# Nanobody edits against a bacterial DUF309 domain-containing protein

The target is a bacterial DUF309 domain-containing protein: MSDIERFIQAVQNEEFAPAHEMLEHDWLEYKKTYRANDDQTAYKKAKALQGLINGTTALALYKKGKIQSYEKVWSTFLKYEHYLNEITLPQHNYFLQAQKLLHIKNKNITS

Starting nanobody, numbered sequentially along the chain: QVQLQESGGGLVQAGGSLRLSCAASGRTLSLNYMGWFRQAPGKEREFVTAIKLDDGSTNYADSVKGRFTISRDNAKNTAYLQMNSLKPEDTAVYYCAGQQIDVELDRDTVNYWGQGTQVTVSS

Structure prediction before any mutation:
């Protein structure tokens, strides 16, 4: 099972706090590439992954009753999610599924 | 996977200065912010200052503006807190904080804390 599939499974099970760990390796590799080469595609890929990490972090905060922190962090997922439309990742359709799943979980948990 | 170690605390008279250091080790590229919080006896841990590691931008609590300066040495993975014009109300344990998400540094979103270093300002 790939890292993005493990992320989706964690978010489905509402294991929001640990879910970010599934994306950390690729996230850091894209950050390294951007910093080393000023690679704008790697920058966008790093921000896309940062958005998903922030999305699950926000939902973890909401479940802990940290509503103001949730709002700040969720807004960064919203700010970065558009990068998924500007780049292509390996197994890209799963990243789009993860984006949609975070929105579904957010609606169900916060309504 | 990030360890933070503070140093530089101690006893100083009012009006004096101290410089704190926080050395980060491990997967330090995961950090977007480093900063400092402090906790006086019987009080909650409160924000002091933060630095965003990618662009060097800083933020300060109103109570320390103009007296405290945060800086970083990215090559050493170290943040510094220069504390000038110290007052007795600055007495606290100072905690280094590291945060992976790129929102303003907040107690609730800190991923890693140091062990703390005592700063005592005598009148």
């Amino acid at each position: 099972m790939s890292d993005i599939e493990r992320f989706i499974q964690a978010v489905q099970n509402e294991e929001f706090a640990p879910a970010h760990e599934m994306l950390e390796h690729d996230w850091l590799e894209y950050k390294k590439t951007y910093r080393a080469n000023d690679d704008q595609t790697a920058y966008k890929k790093a921000k896309a992954l940062q958005g998903l990490i922030n999305g699950t972090t926000a939902l973890a905060l909401y479940k802990k009753g940290k509503i103001q922190s949730y709002e700040k962090v969720w807004s960064t997922f919203l700010k970065y999610e558009h990068y998924l439309n500007e780049i292509t990742l390996p197994q890209h359709n799963y990243f789009l599924q993860a984006q949609k799943l975070l929105h579904i979980k957010n609606k169900n948990i916060t309504s | 996977q990030v360890q933070l170690q503070e140093s530089g605390g101690g006893l100083v008279q009012a009006g004096g200065s101290l410089r704190l250091s926080c050395a980060a080790s491990g997967r330090t590229l995961s950090l977007n912010y480093m900063g400092w919080f402090r906790q006086a006896p019987g009080k909650e841990r409160e924000f002091v200052t933060a630095i965003k590691l990618d662009d060097g931008s800083t933020n300060y609590a109103d109570s320390v503006k103009g007296r405290f300066t945060i800086s970083r040495d990215n090559a050493k993975n170290t943040a510094y807190l220069q504390m000038n014009s110290l007052k007795p109300e600055d007495t606290a344990v100072y905690y280094c904080a590291g945060q992976q998400i790129d929102v303003e540094l907040d107690r609730d979103t800190v991923n890693y804390w140091g062990q703390g270093t005592q700063v005592t300002v005598s009148s």

All structures and binding effects here are computed, and none is measured.

## Round 1: Q100K

Bottom line on Q100K: improved predicted binding. In CDR3, the binder's Q100 hydrogen-bonds to target E24. Lysine turns that into a salt bridge and adds a hydrogen bond to target H20, while binder D54 picks up a salt bridge with target R35. Pairing a positive charge with the glutamate probably drives the gain. This becomes the parent.

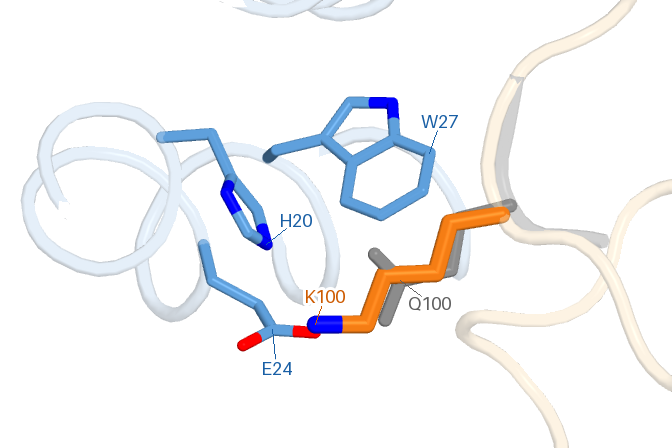
Q100K, with the old side chain in gray, the new one in orange, and target H20, E24 and W27 in blue. The close-ups each come from a single predicted structure, whose polar contacts are dashed; the text goes by what most predictions agree on, which may be fewer bonds.

## Round 2: D108N/T109Q

Following D108N/T109Q, the target is expected to be bound worse than by the parent. The CDR3 aspartate forms a salt bridge with target K66 and a hydrogen bond to target S69, whereas neutral asparagine holds no lasting contact. Binder Q109 gains packing against target L61. The lost charge is a likely culprit, though the edits aren't separated here. Both are dropped.

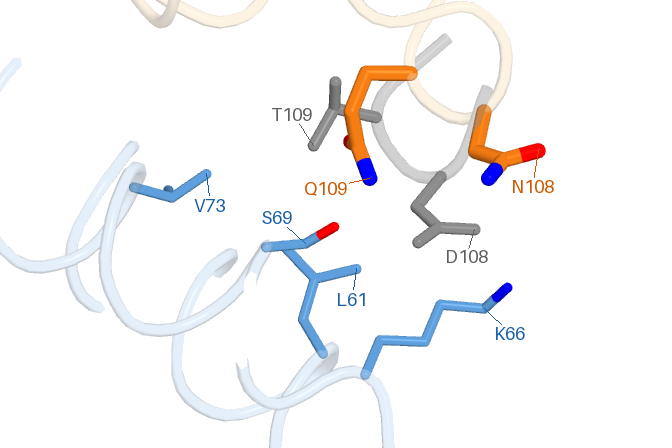
D108N/T109Q with target L61, K66, S69 and V73.

## Round 3: N32I

Compared with the parent, the N32I variant is predicted to bind better. This CDR1 edit gives up hydrogen bonds to target K31 and Q50, and isoleucine only grazes those residues. Binder V103 gains packing on target K72, while binder I101 loses it on target N54. The contacts don't readily explain the improvement. N32I is carried forward.

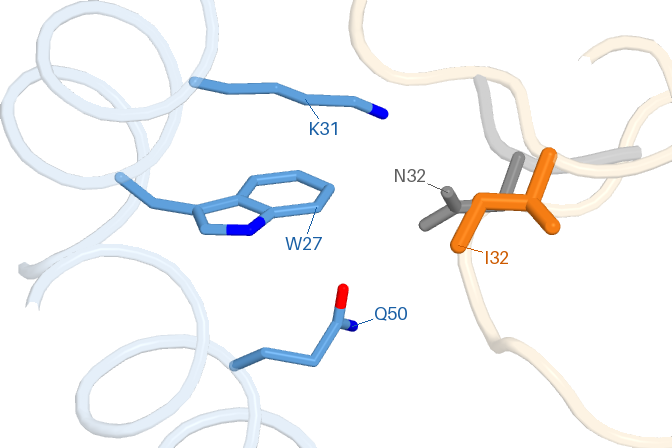
N32I with target W27, K31 and Q50.

## Round 4: L29S/I101L

The bottom line on L29S/I101L is poorer predicted binding. In CDR1, L29 lies against target L28, K31, K32 and R35, and serine makes only backbone hydrogen bonds there. In CDR3, L101 keeps isoleucine's packing on target T57 and V73 and adds target N54. Lost packing at 29 looks the likelier cause, but either edit could contribute. The parent stays.

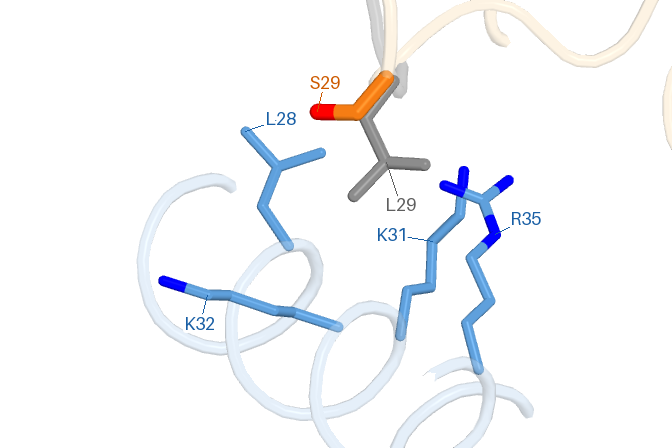
L29S with target L28, K31, K32 and R35.

## Round 5: L31I/L53V

With L31I/L53V, the target is expected to be bound about as well as by the parent. Binder position 31 in CDR1 just brushes target K31 with either side chain, and position 53 in CDR2 has no stable contact before or after. Conservative swaps at the margins plausibly change little. Neither is kept.

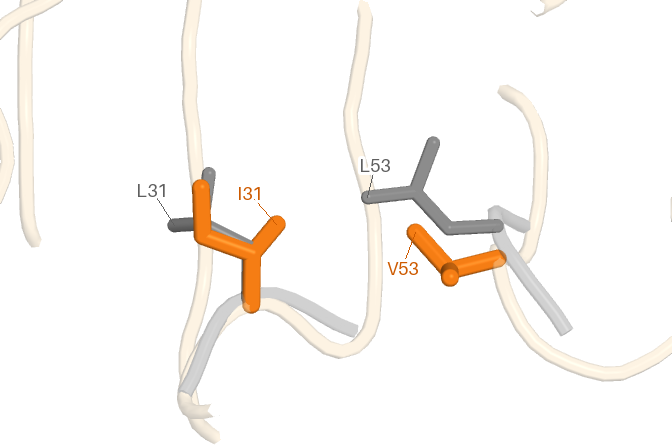
L31I/L53V, with no target residue close enough to draw.

## Round 6: E104V/R107I

The E104V/R107I variant comes out ahead of the parent in predicted binding. Neither CDR3 position touches the target steadily, whether charged or hydrophobic. Elsewhere, binder I32 now packs on target W27 and Q50, and binder K100 gains a backbone hydrogen bond to Q50, although binder D102 loses a hydrogen bond to target N54. The benefit may be indirect, through how the loop sits, and can't be assigned to either edit. Both join the parent.

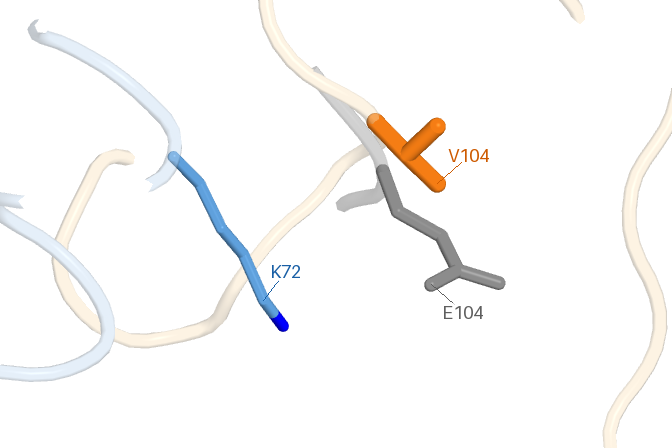
E104V with target K72.

## Round 7: D102T/T109I

Bottom line on D102T/T109I: much poorer predicted binding. D102 is a hub in CDR3, with a salt bridge to target K47, a hydrogen bond to target Y80, backbone hydrogen bonds to target N54 and T76, and packing on target Q50, T76 and Y80. Threonine merely rests against target V73. New packing from binder I109 and I101 doesn't compensate. Losing the aspartate's network is the probable cause, though it isn't tested alone. The parent stays.

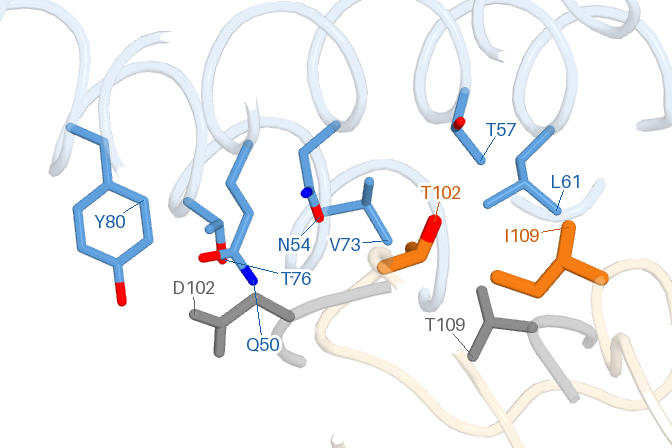
D102T/T109I with target Q50, N54, T57, L61, V73, T76 and Y80.

## Round 8: L29S/S30L

After L29S/S30L, the target should be bound worse than by the parent, according to the prediction. Serine at 29 again loses the leucine's packing, keeping only the backbone hydrogen bond to target K31. Binder L30 touches the same target W27 and L28 that S30 does, so its bulk finds no new partners. Two weaker designs now share L29S, which casts suspicion on it without isolating it. Neither edit is kept.

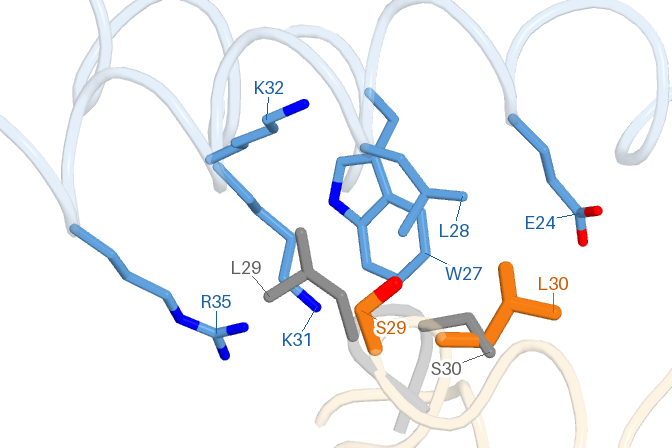
L29S/S30L with target E24, W27, L28, K31, K32 and R35.

## Round 9: D106F

Set against the parent, D106F is predicted to bind far worse. The CDR3 aspartate hydrogen-bonds to target S69, which phenylalanine's ring cannot do, and the ring hardly makes contact. Binder I32 also loses its packing on target W27 and Q50. This spot seems to suit a small polar group better than aromatic bulk. The edit is dropped.

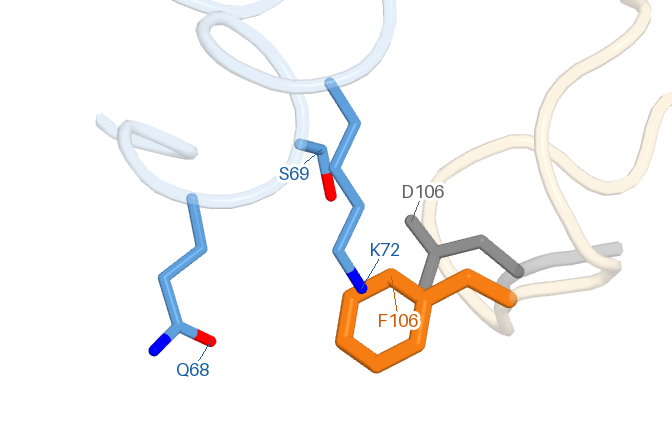
D106F with target Q68, S69 and K72.

## Round 10: R27L/L29P

For R27L/L29P, the bottom line is a large loss in predicted binding. In CDR1, leucine at 27 packs on target L28, which the arginine only skims. Proline at 29 keeps the backbone hydrogen bond to target K31 but loses all of the leucine's packing, and it may also constrain the loop. That fits the earlier trouble at 29, though R27L could share the blame. The parent stays.

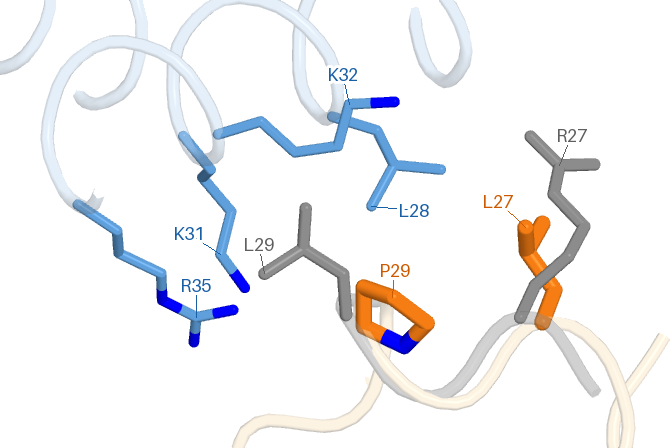
R27L/L29P with target L28, K31, K32 and R35.

## Round 11: L29R

Following L29R, the target is expected to be bound far worse than by the parent. This isolates position 29: the backbone hydrogen bond to target K31 survives, but the packing goes. Target K31, K32 and R35 have charged tips on nonpolar stems. Leucine presumably lies along those stems, while arginine brings more positive charge to an already positive patch. The binder keeps L29.

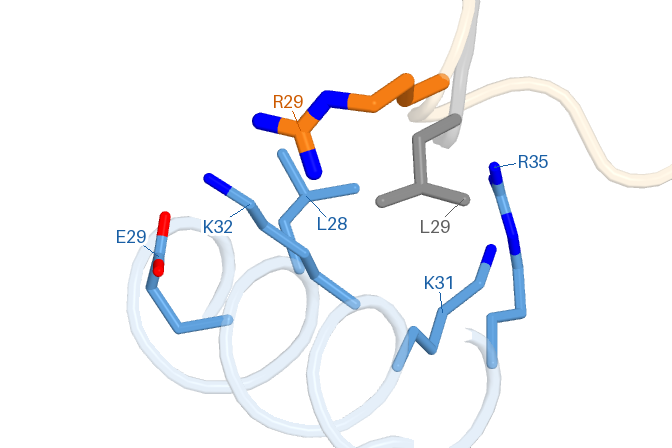
L29R with target L28, E29, K31, K32 and R35.

## Round 12: D108S

The D108S variant falls far below the parent in predicted binding. Serine still packs on target K66 and hydrogen-bonds to target S69, but it cannot form the salt bridge with K66. Binder I32 also loses its packing. Together with round 2, this suggests that the negative charge matters and polarity alone is not enough. The binder keeps D108.

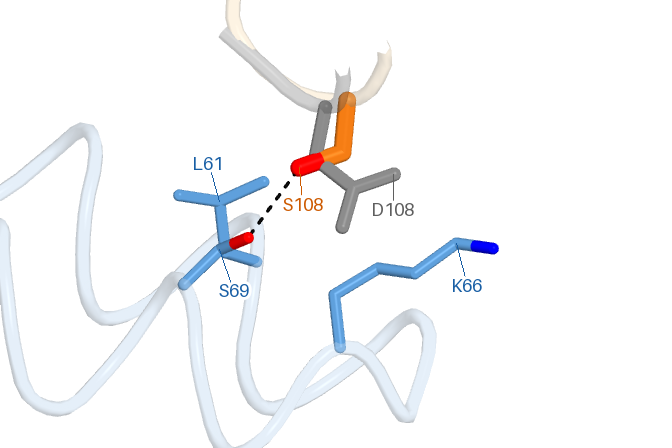
D108S with target L61, K66 and S69.

## Round 13: L29I

Bottom line on L29I: predicted binding is essentially unaffected. Isoleucine reproduces the packing on target L28, K31, K32 and R35 and the backbone hydrogen bond, so a branched hydrophobic side chain appears to be what counts. Binder I32 loses its packing on target Q50 here too, so that loss alone probably doesn't explain the earlier setbacks. The parent stays.

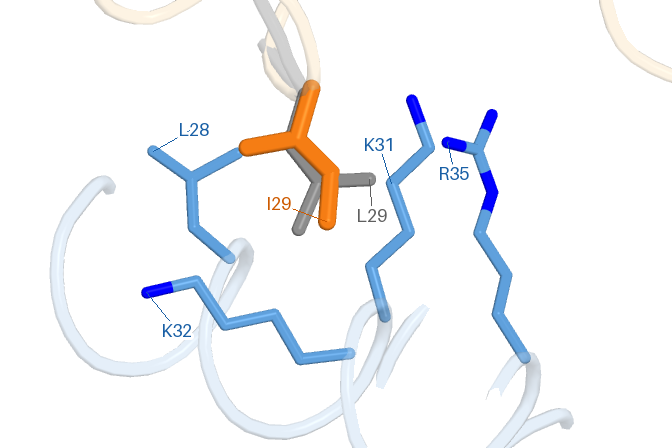
L29I with target L28, K31, K32 and R35.

## Round 14: I32R

With I32R, the target is predicted to be bound much more weakly than by the parent. Arginine trades packing on target W27 and Q50 for a hydrogen bond to Q50, and its charge lands near target K31 and K47. Repulsion and lost packing may both hurt. Binder D102 also loses its backbone hydrogen bonds to target N54 and T76. The edit is dropped.

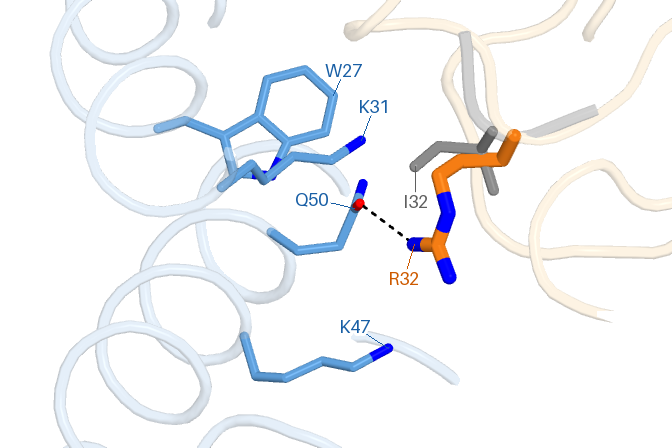
I32R with target W27, K31, K47 and Q50.

## Round 15: I32D

Measured against the parent only by computation, I32D is predicted to bind far worse. Despite the nearby target lysines, aspartate finds no steady partner, and the packing on target W27 and Q50 disappears. New salt bridges from binder D54 and D106 don't make up for it. Both charges fare badly and isoleucine beats asparagine, so this site apparently prefers a nonpolar side chain. The binder keeps I32.

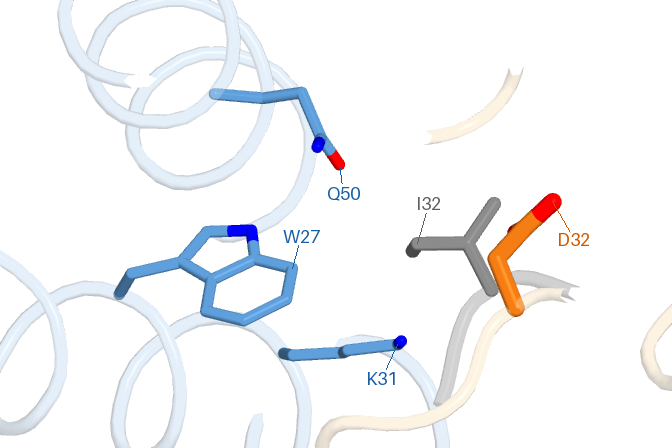
I32D with target W27, K31 and Q50.

## Round 16: V103F

The bottom line on V103F is much poorer predicted binding. In CDR3, valine packs on target K72 and V73, while phenylalanine retains only K72. The ring is probably too large to sit against the helix as valine does. The parent stays.

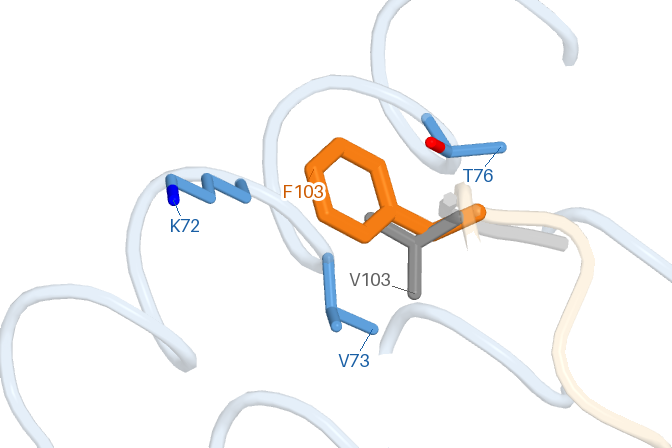
V103F with target K72, V73 and T76.

## What this target wants from a binder

The best design comes from round 6 and carries N32I/Q100K/E104V/R107I. It is predicted to bind far better than the starting nanobody, with a confidently modelled interface.

Final sequence: QVQLQESGGGLVQAGGSLRLSCAASGRTLSLIYMGWFRQAPGKEREFVTAIKLDDGSTNYADSVKGRFTISRDNAKNTAYLQMNSLKPEDTAVYYCAGQKIDVVLDIDTVNYWGQGTQVTVSS

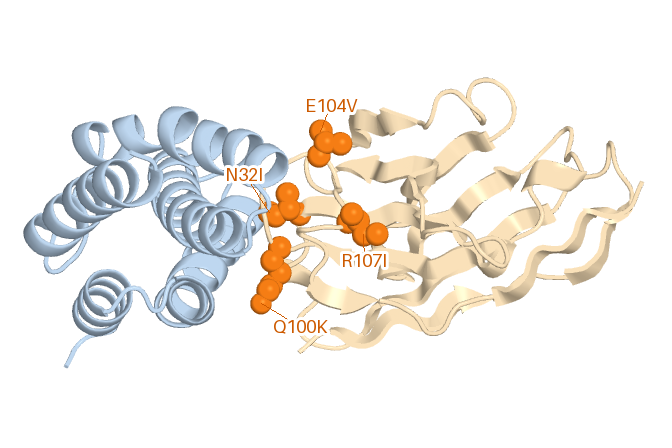
The final complex, with the target in pale blue, the binder in pale orange, and side chains that differ from the start as orange spheres.

In the binder's CDR1, the predictions favor leucine or isoleucine at 29, against target L28, K31, K32 and R35, and isoleucine at 32, against target W27 and Q50. S30 lies between them on target W27 and L28.

In CDR3, they favor matched charges: binder K100 with target E24, binder D108 with target K66 and, on less direct evidence, binder D102 with target K47. They also favor binder D106 as a hydrogen-bond partner for target S69, and compact V103 beside I101 on the surface around target V73. Valine at 104 and isoleucine at 107 are favored as a pair, without direct contacts.

The predictions argue against arginine at binder position 29, either charge at 32, removing the aspartates at 102 or 108, and phenylalanine at 103 or 106.